The target was a response regulatory domain-containing protein from the Parcubacteria group.

Target sequence: MAEEIKKKIVIVEDDPFLNRVLLSKLKKFDFDIIQIKDGNKVMDIISKEMPDLILLDLMLPQKSGFEILADLKKDVKLKDIPVLILTNLGQDEEKKRGLSLGALEYLVKTDIKLEEIVEKINNYLKI

Starting binder: MAEELKSAMRRLRKMPYTEKNREEARDMYEGAEMVLERMENAESEEAKERAERAFEFAVKVIREFL

Here is the predicted structure of the unmutated complex.
Amino acid sequence: MAEEIKKKIVIVEDDPFLNRVLLSKLKKFDFDIIQIKDGNKVMDIISKEMPDLILLDLMLPQKSGFEILADLKKDVKLKDIPVLILTNLGQDEEKKRGLSLGALEYLVKTDIKLEEIVEKINNYLKI
Amino acid sequence: MAEELKSAMRRLRKMPYTEKNREEARDMYEGAEMVLERMENAESEEAKERAERAFEFAVKVIREFL
Repeated sequence: MAEEIKKKIVIVEDDPFLNRVLLSKLKKFDFDIIQIKDGNKVMDIISKEMPDLILLDLMLPQKSGFEILADLKKDVKLKDIPVLILTNLGQDEEKKRGLSLGALEYLVKTDIKLEEIVEKINNYLKI
Repeated sequence: MAEELKSAMRRLRKMPYTEKNREEARDMYEGAEMVLERMENAESEEAKERAERAFEFAVKVIREFL
């Protein structure tokens, strides 16, 4: 039976343009999408929603995305949720840090097209 | 102040729309308006930097769409 009627995605991103255009692209798929702009709210919302995938920006107001990633991967219930980093931080040290903290992939906004972001999300959700 | 983004937005409004891309173009235009507002309202250096990055991303994506 088809039990994947709705995959749930949490997008942690403060950029209003990216949030709007990414939602526009993703609504062609039957996803349940939750957008979080405040890094201080991420852990509580993810614990409640238990998403199938998290798209995480490292450059957030108030709380470092690295700190959020570390907190997610320390949590017994949340550590297995795949995290894709999508951020402007493109230096090799930042990439190595994000991957070593447990991100599944590290995407740099200046290097990737919007359609490629959607493609990667679909691939990890097996759509 | 943000002439590159405003120029991209003007081109976006002038492009011929199909039914398939009309909604995407509208969402891009409205998102770009929110970026311009954030640039105008940014007070801290961190907020200005985030607004500048959002501006750069918006210009890039709109140009790729056009």

Every structure and binding call here was computed, and none was measured.

Applied to the starting binder, the first parent, E24L was predicted to favor binding. On binder helix 2, E24 had rested against the target's K25 and formed salt bridges with K25 and K28. Leucine gave up the bridges but stayed against K25. Exposed salt bridges often contribute little because water competes for the charges, and the long hydrocarbon stem of a lysine may have been better served by a nonpolar neighbor. E24L was carried forward.

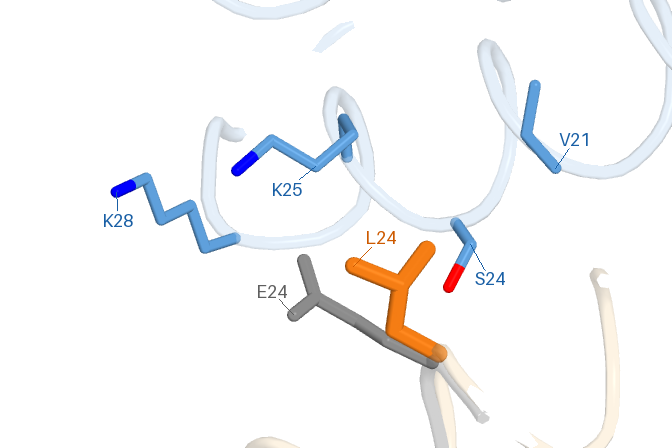
E24L beside target V21, S24, K25 and K28, with the old side chain in gray, the new one in orange and target residues in blue. Here and below, any dashes link polar atoms that lie close in one sampled model; the text counts only contacts that most of the models share.

Modeling suggested that, with V35I, the binder lost affinity for the target. Valine at this helix 2 position had touched target P16 and F17, whereas isoleucine touched only F17. Binder L24 picked up target V21, but binder R50 lost its salt bridge to target D14, and binder A54 came away from target D15. Even one extra carbon may have been enough to disturb the fit nearby, and the parent kept its valine.

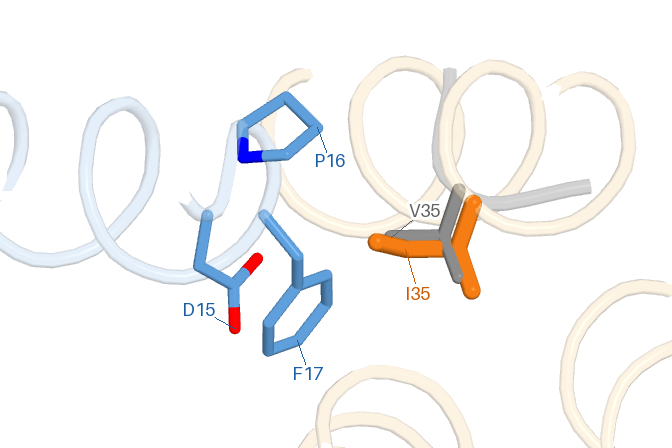
V35I with target D15, P16 and F17.

Here was the call for M34L, R53N and K60R together: predicted binding was up. On helix 2, L34 kept methionine's contact with target P16 and added R20. On helix 3, N53 lay against target N88 as the arginine had, while R60 preserved the hydrogen bonds to the target backbone at K109 and I112 but lost the contact with T110. Leucine's extra packing was a plausible contributor, though the gain could not be assigned to any single change. All three joined E24L in the new parent.

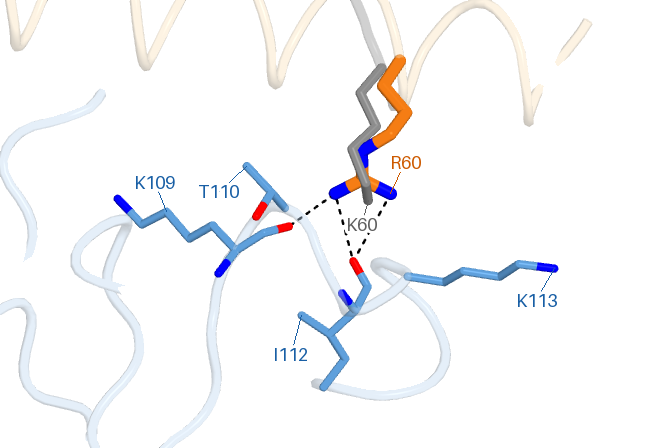
K60R with target K109, T110, I112 and K113.

Flagging R38A, R50K and R60K together: this candidate was predicted to be looser than the parent. R38 on helix 2 had lain against target D14 and P16, holding D14 through both a salt bridge and a backbone hydrogen bond, and alanine kept none of that. On helix 3, K50 retained the salt bridge to target D14 but lost P61. Binder K60 touched target T110 and bonded to the backbone of I112, though not K109. Several losses came at once, so the cause stayed open, and the parent was retained.

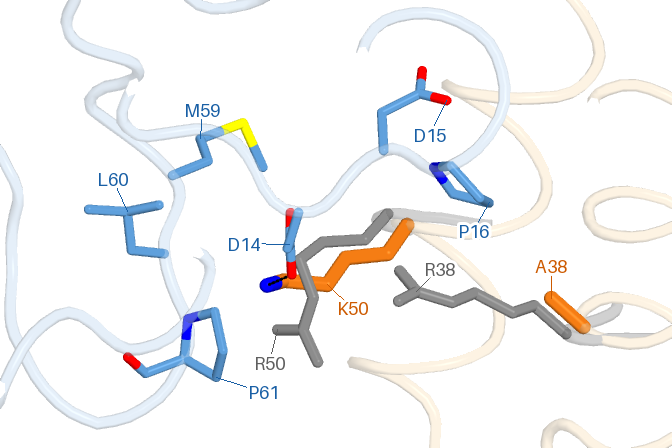
R50K and R38A near target D14, P16, M59 and P61.

Applied to the parent, S7E was computed to be binding-neutral. Position 7 sat on binder helix 1, where neither serine nor glutamate made lasting contact with the target. The new charge apparently had no partner across the interface, and it was not adopted.

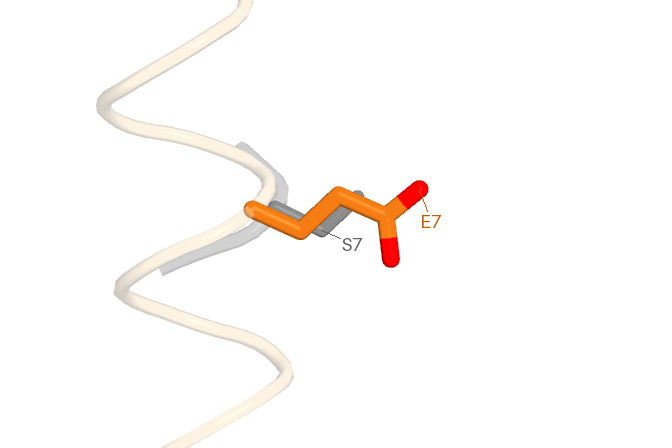
S7E, with no target residue close enough to be drawn.

Modeling suggested that V35F cost the binder a great deal of affinity. Valine had sat against target F17, but phenylalanine found no stable contact and the binder shifted position. Binder E23, D27 and M28 lost their respective salt bridge to target K27, hydrogen bond to S24 and contact with F17. New pairings of binder L34, R38 and R50 with target F17, D15 and M59 did not compensate. Together with V35I, this pointed to a tight space where the penalty grew with side-chain size. Valine stayed.

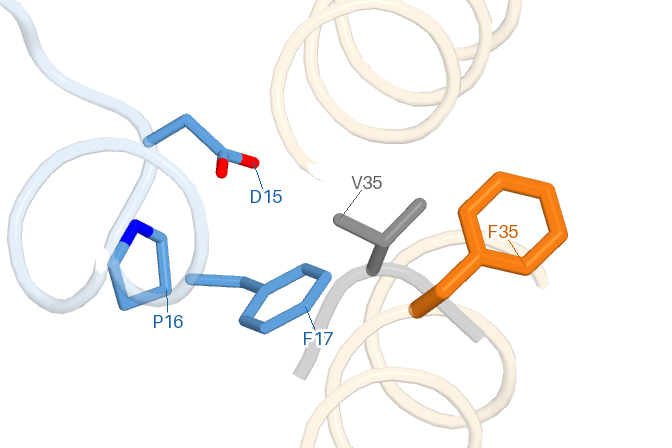
V35F with target D15, P16 and F17.

For A58G, the call was that predicted binding went down. The methyl group of A58 on helix 3 had rested on target F17, and glycine only grazed that residue. The change probably removed a small but useful piece of hydrophobic packing, and glycine's flexibility may also have weakened the helix. It was dropped.

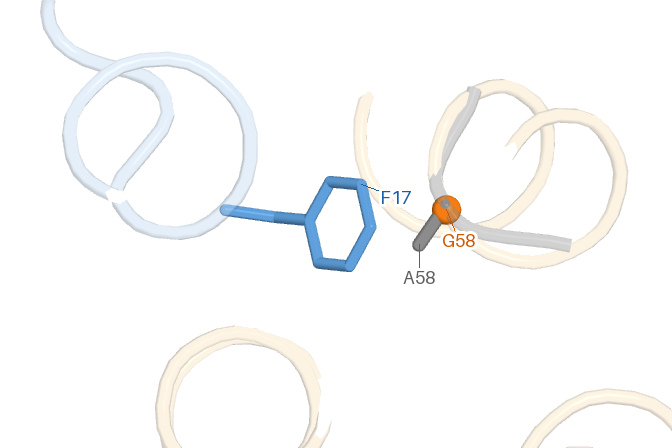
A58G beside target F17.

Flagging F57Y: in the model it was probably indistinguishable from the parent. Either ring at this helix 3 position lay against target F17, L18 and K109. The shared aromatic ring seemed to do the work, with the added hydroxyl tolerated but bringing no evident benefit. The parent kept F57.

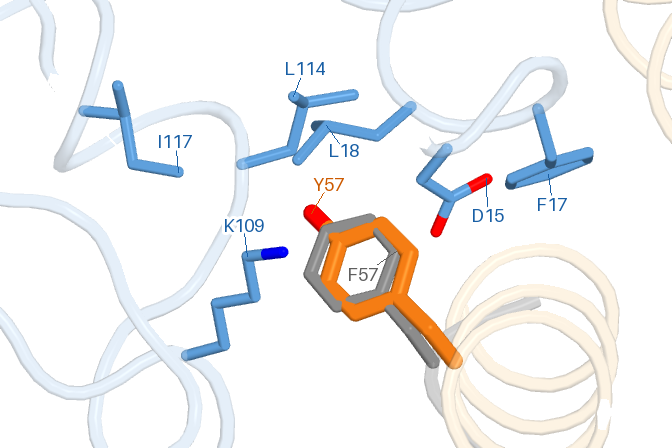
F57Y among target residues including F17, L18, K109 and L114.

Applied together to the parent, D27E, A58P and E64N were predicted to disfavor binding strongly. In the parent, D27 on helix 2 had hydrogen-bonded to target S24, while on helix 3, A58 had met target F17 and E64 had brushed target K113. The candidate could not be placed reliably on the target, so there were no new contacts to interpret. Proline disrupts helical hydrogen bonding, which made A58P a natural suspect, but its effect was not separated from the others. None was kept.

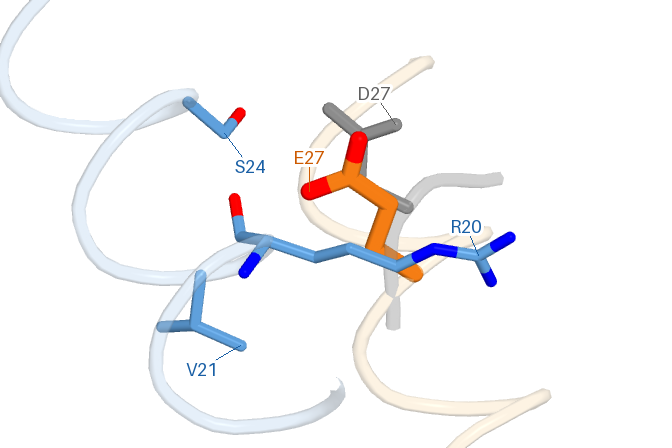
D27E with target R20, V21 and S24.

Modeling suggested that, with R38L, the binder retained its affinity for the target. Leucine lost arginine's salt bridge and backbone hydrogen bond to target D14 and only skimmed P16, so the contacts did not explain the even result. R38 apparently mattered less than its interactions implied, which was also a reason not to blame the earlier R38A, R50K and R60K result on losing that arginine alone. The parent was unchanged.

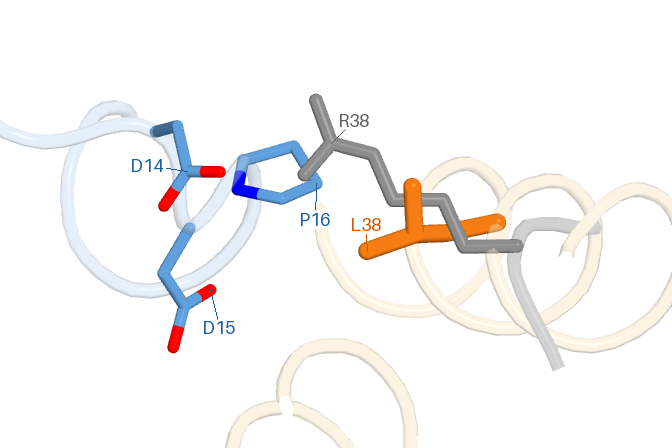
R38L with target D14, D15 and P16.

Here was the call for A32V, L34S and A58L: predicted binding was sharply down. On helix 2, V32 lost alanine's faint touch on target F17, and S34 lost leucine's contacts with target P16 and R20. L58 on helix 3 still met target F17, but the binder moved. Its E23 switched from target K27 to R20, its L24 picked up target F17 and R20, and its D27 and M28 lost the hydrogen bond to target S24 and the contact with V21. Crowding around target F17, lost packing at binder position 34, or both could have been responsible. The candidate was discarded.

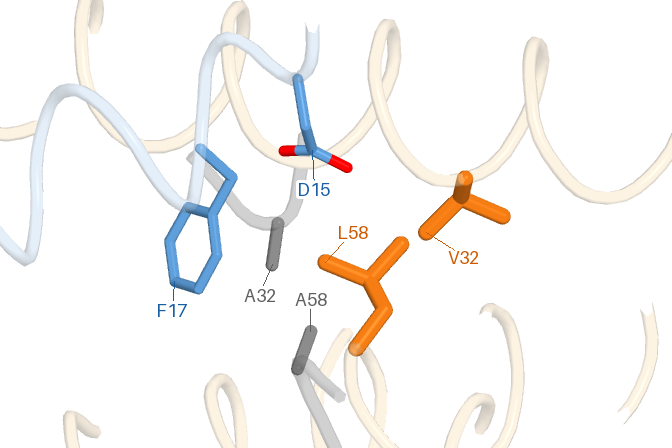
A58L and A32V near target D15 and F17.

Flagging R60L: it was modeled as probably looser than the parent. Arginine had donated hydrogen bonds to the target backbone at K109 and I112, which a leucine side chain cannot do. Leucine leaned on target T110 instead, and binder E64 gained packing and a salt bridge with target K113, but the exchange fell short. This site seemed to prefer a long hydrogen-bond donor, so R60 remained.

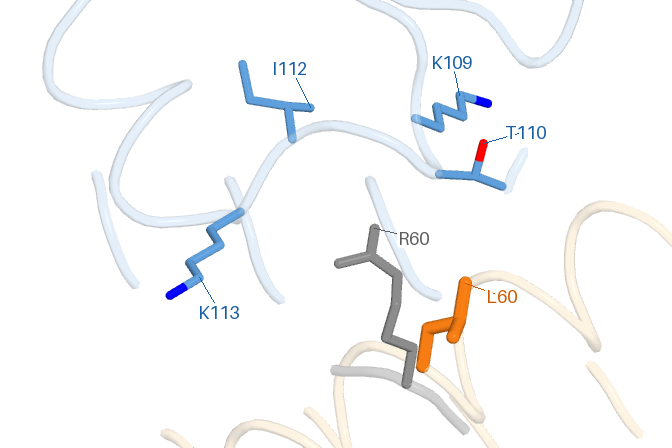
R60L with target K109, T110, I112 and K113.

Applied to the parent, E64L was predicted to leave binding about the same. Near the end of helix 3, glutamate and leucine alike made only glancing contact with target K113. Binder R60 gained a contact with target T110, with no clear benefit. Position 64 looked peripheral, and the change was not carried forward.

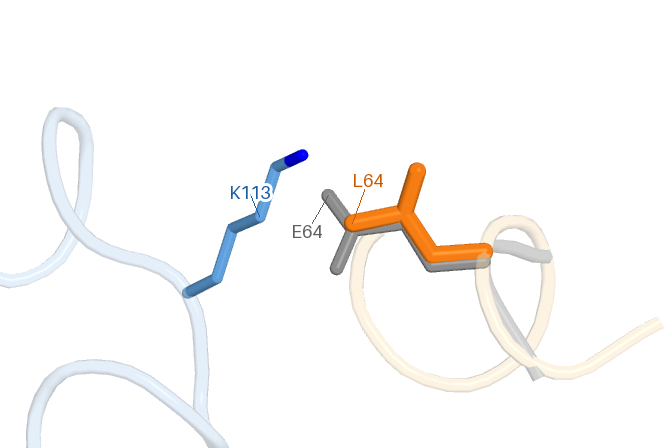
E64L beside target K113.

Modeling suggested that the binder's affinity held steady with N53L. Leucine on helix 3 kept asparagine's contact with target N88 and also reached M59. A leucine beside a methionine is a reasonable hydrophobic match, but the added contact may have been too exposed or too light to matter. N53 stayed.

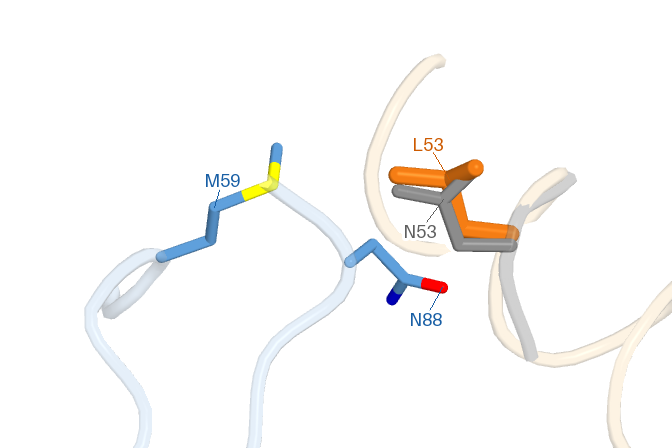
N53L with target M59 and N88.

For E30Q, the call was that predicted binding was flat. E30 on helix 2 had formed a salt bridge with target R20, and glutamine replaced it with a hydrogen bond while still lying along the arginine. A neutral polar partner of similar length therefore seemed sufficient there. The parent kept its glutamate.

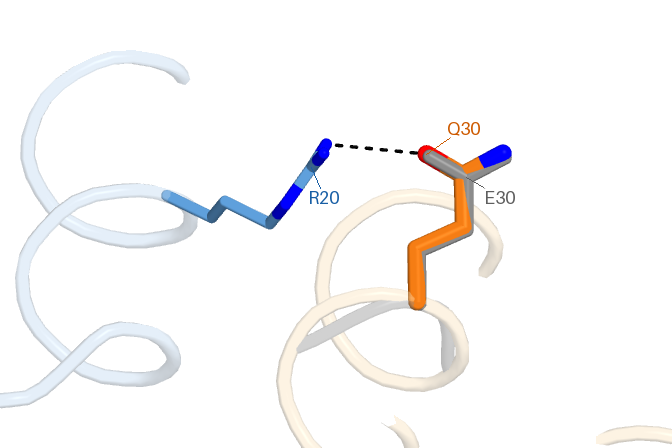
E30Q beside target R20.

Flagging G31L: it was expected to be far looser than the parent. G31 on helix 2 had sat just within reach of target P16, F17 and R20, and with leucine there the prediction gave no trustworthy arrangement of the complex. Glycine's faint contacts probably reflected a close approach of the helix that left no room for a bulky side chain. The change was rejected.

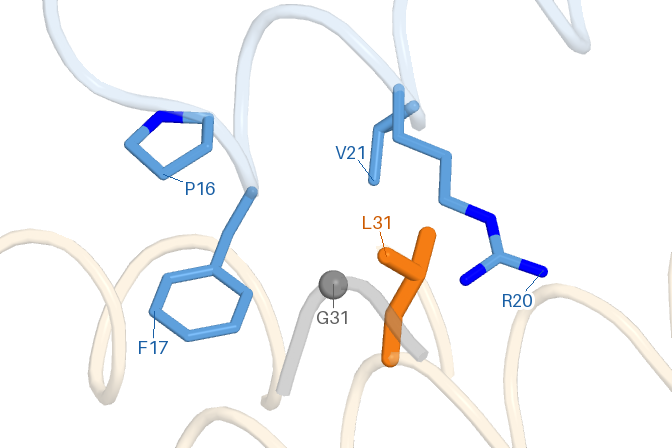
G31L with target P16, F17, R20 and V21.

Applied together to the parent, L24Q, G31A and F57M were computed to disfavor binding heavily. Binder Q24 lost leucine's contacts with target V21 and K25, A31 pressed against target F17 and R20, and M57 kept target L18 and K109 but lost F17. Binder M28 also stopped packing against target V21, as did binder E30 against target R20. Less hydrophobic coverage and a methyl group wedged in at position 31 were both plausible causes, but this candidate could not distinguish them. The parent stood.

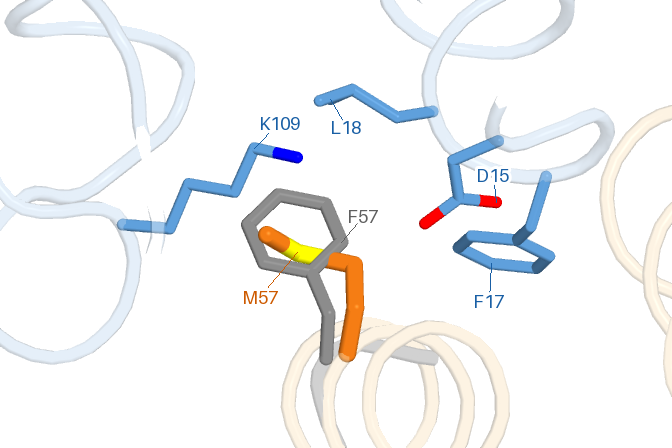
F57M with target D15, F17, L18 and K109.

Modeling suggested that, with N53Y, the binder kept roughly the parent's affinity. Like leucine before it, tyrosine maintained the contact with target N88 and added M59. Reaching that methionine with either an aliphatic or an aromatic side chain seemed to offer little, and the change was not adopted.

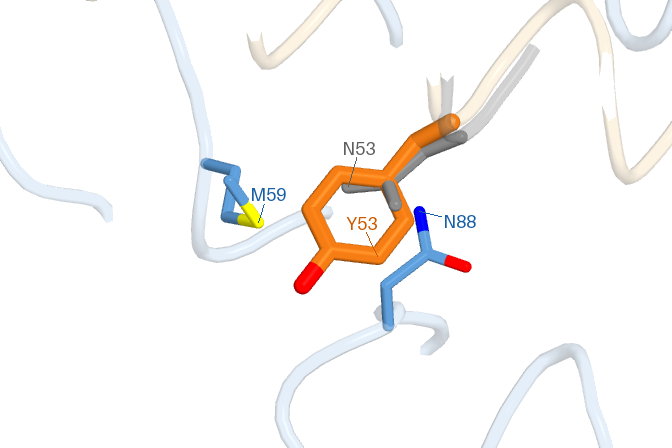
N53Y with target M59 and N88.

The best design overall carried E24L, M34L, R53N and K60R. It was predicted to bind better than the starting binder, and its interface was modeled with confidence.

Final binder: MAEELKSAMRRLRKMPYTEKNRELARDMYEGAELVLERMENAESEEAKERAENAFEFAVRVIREFL

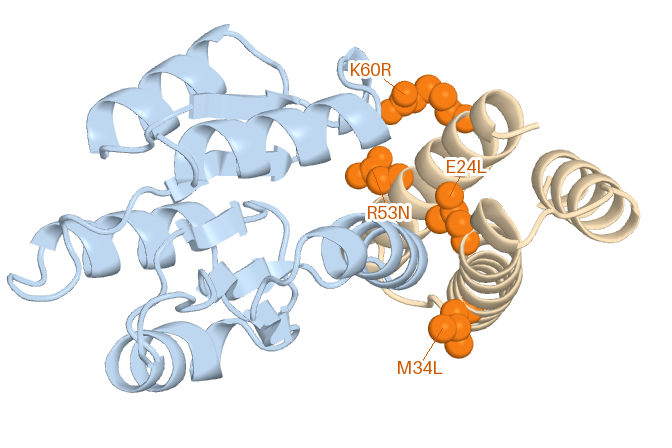
The whole final complex, with the target in pale blue, the binder in pale orange and the side chains that differ from the start as orange spheres.

For this target, the predictions favored a closely fitted hydrophobic surface around its F17, supplied by binder M28 and V35 on helix 2 and F57, A58, V61 and I62 on helix 3. Size appeared to matter as much as hydrophobicity. Binder position 35 did better with valine than with larger residues, 58 did better with alanine than with glycine, 57 accepted phenylalanine or tyrosine, and glycine at 31 seemed to allow a close approach. Beside this core, leucine was favored at binder position 24, against target V21 and K25. Binder L34, against target P16 and R20, belonged to a favorable combination but was never tested alone.

Among the polar contacts, the predictions favored a long donor such as arginine at binder position 60, reaching the target backbone at K109 and I112. The best design also paired binder E23, D27 and R50 with target K27, S24 and D14, respectively, although their individual worth was not isolated. Binder positions 7, 30, 38, 53 and 64 tolerated the single changes tried without gaining from them. What the predictions argued against was added bulk at binder positions 31 and 35, glycine at 58 and loss of the donor at 60. Proline or leucine at 58 also deserved caution, as each appeared only in a combination with much weaker predicted binding.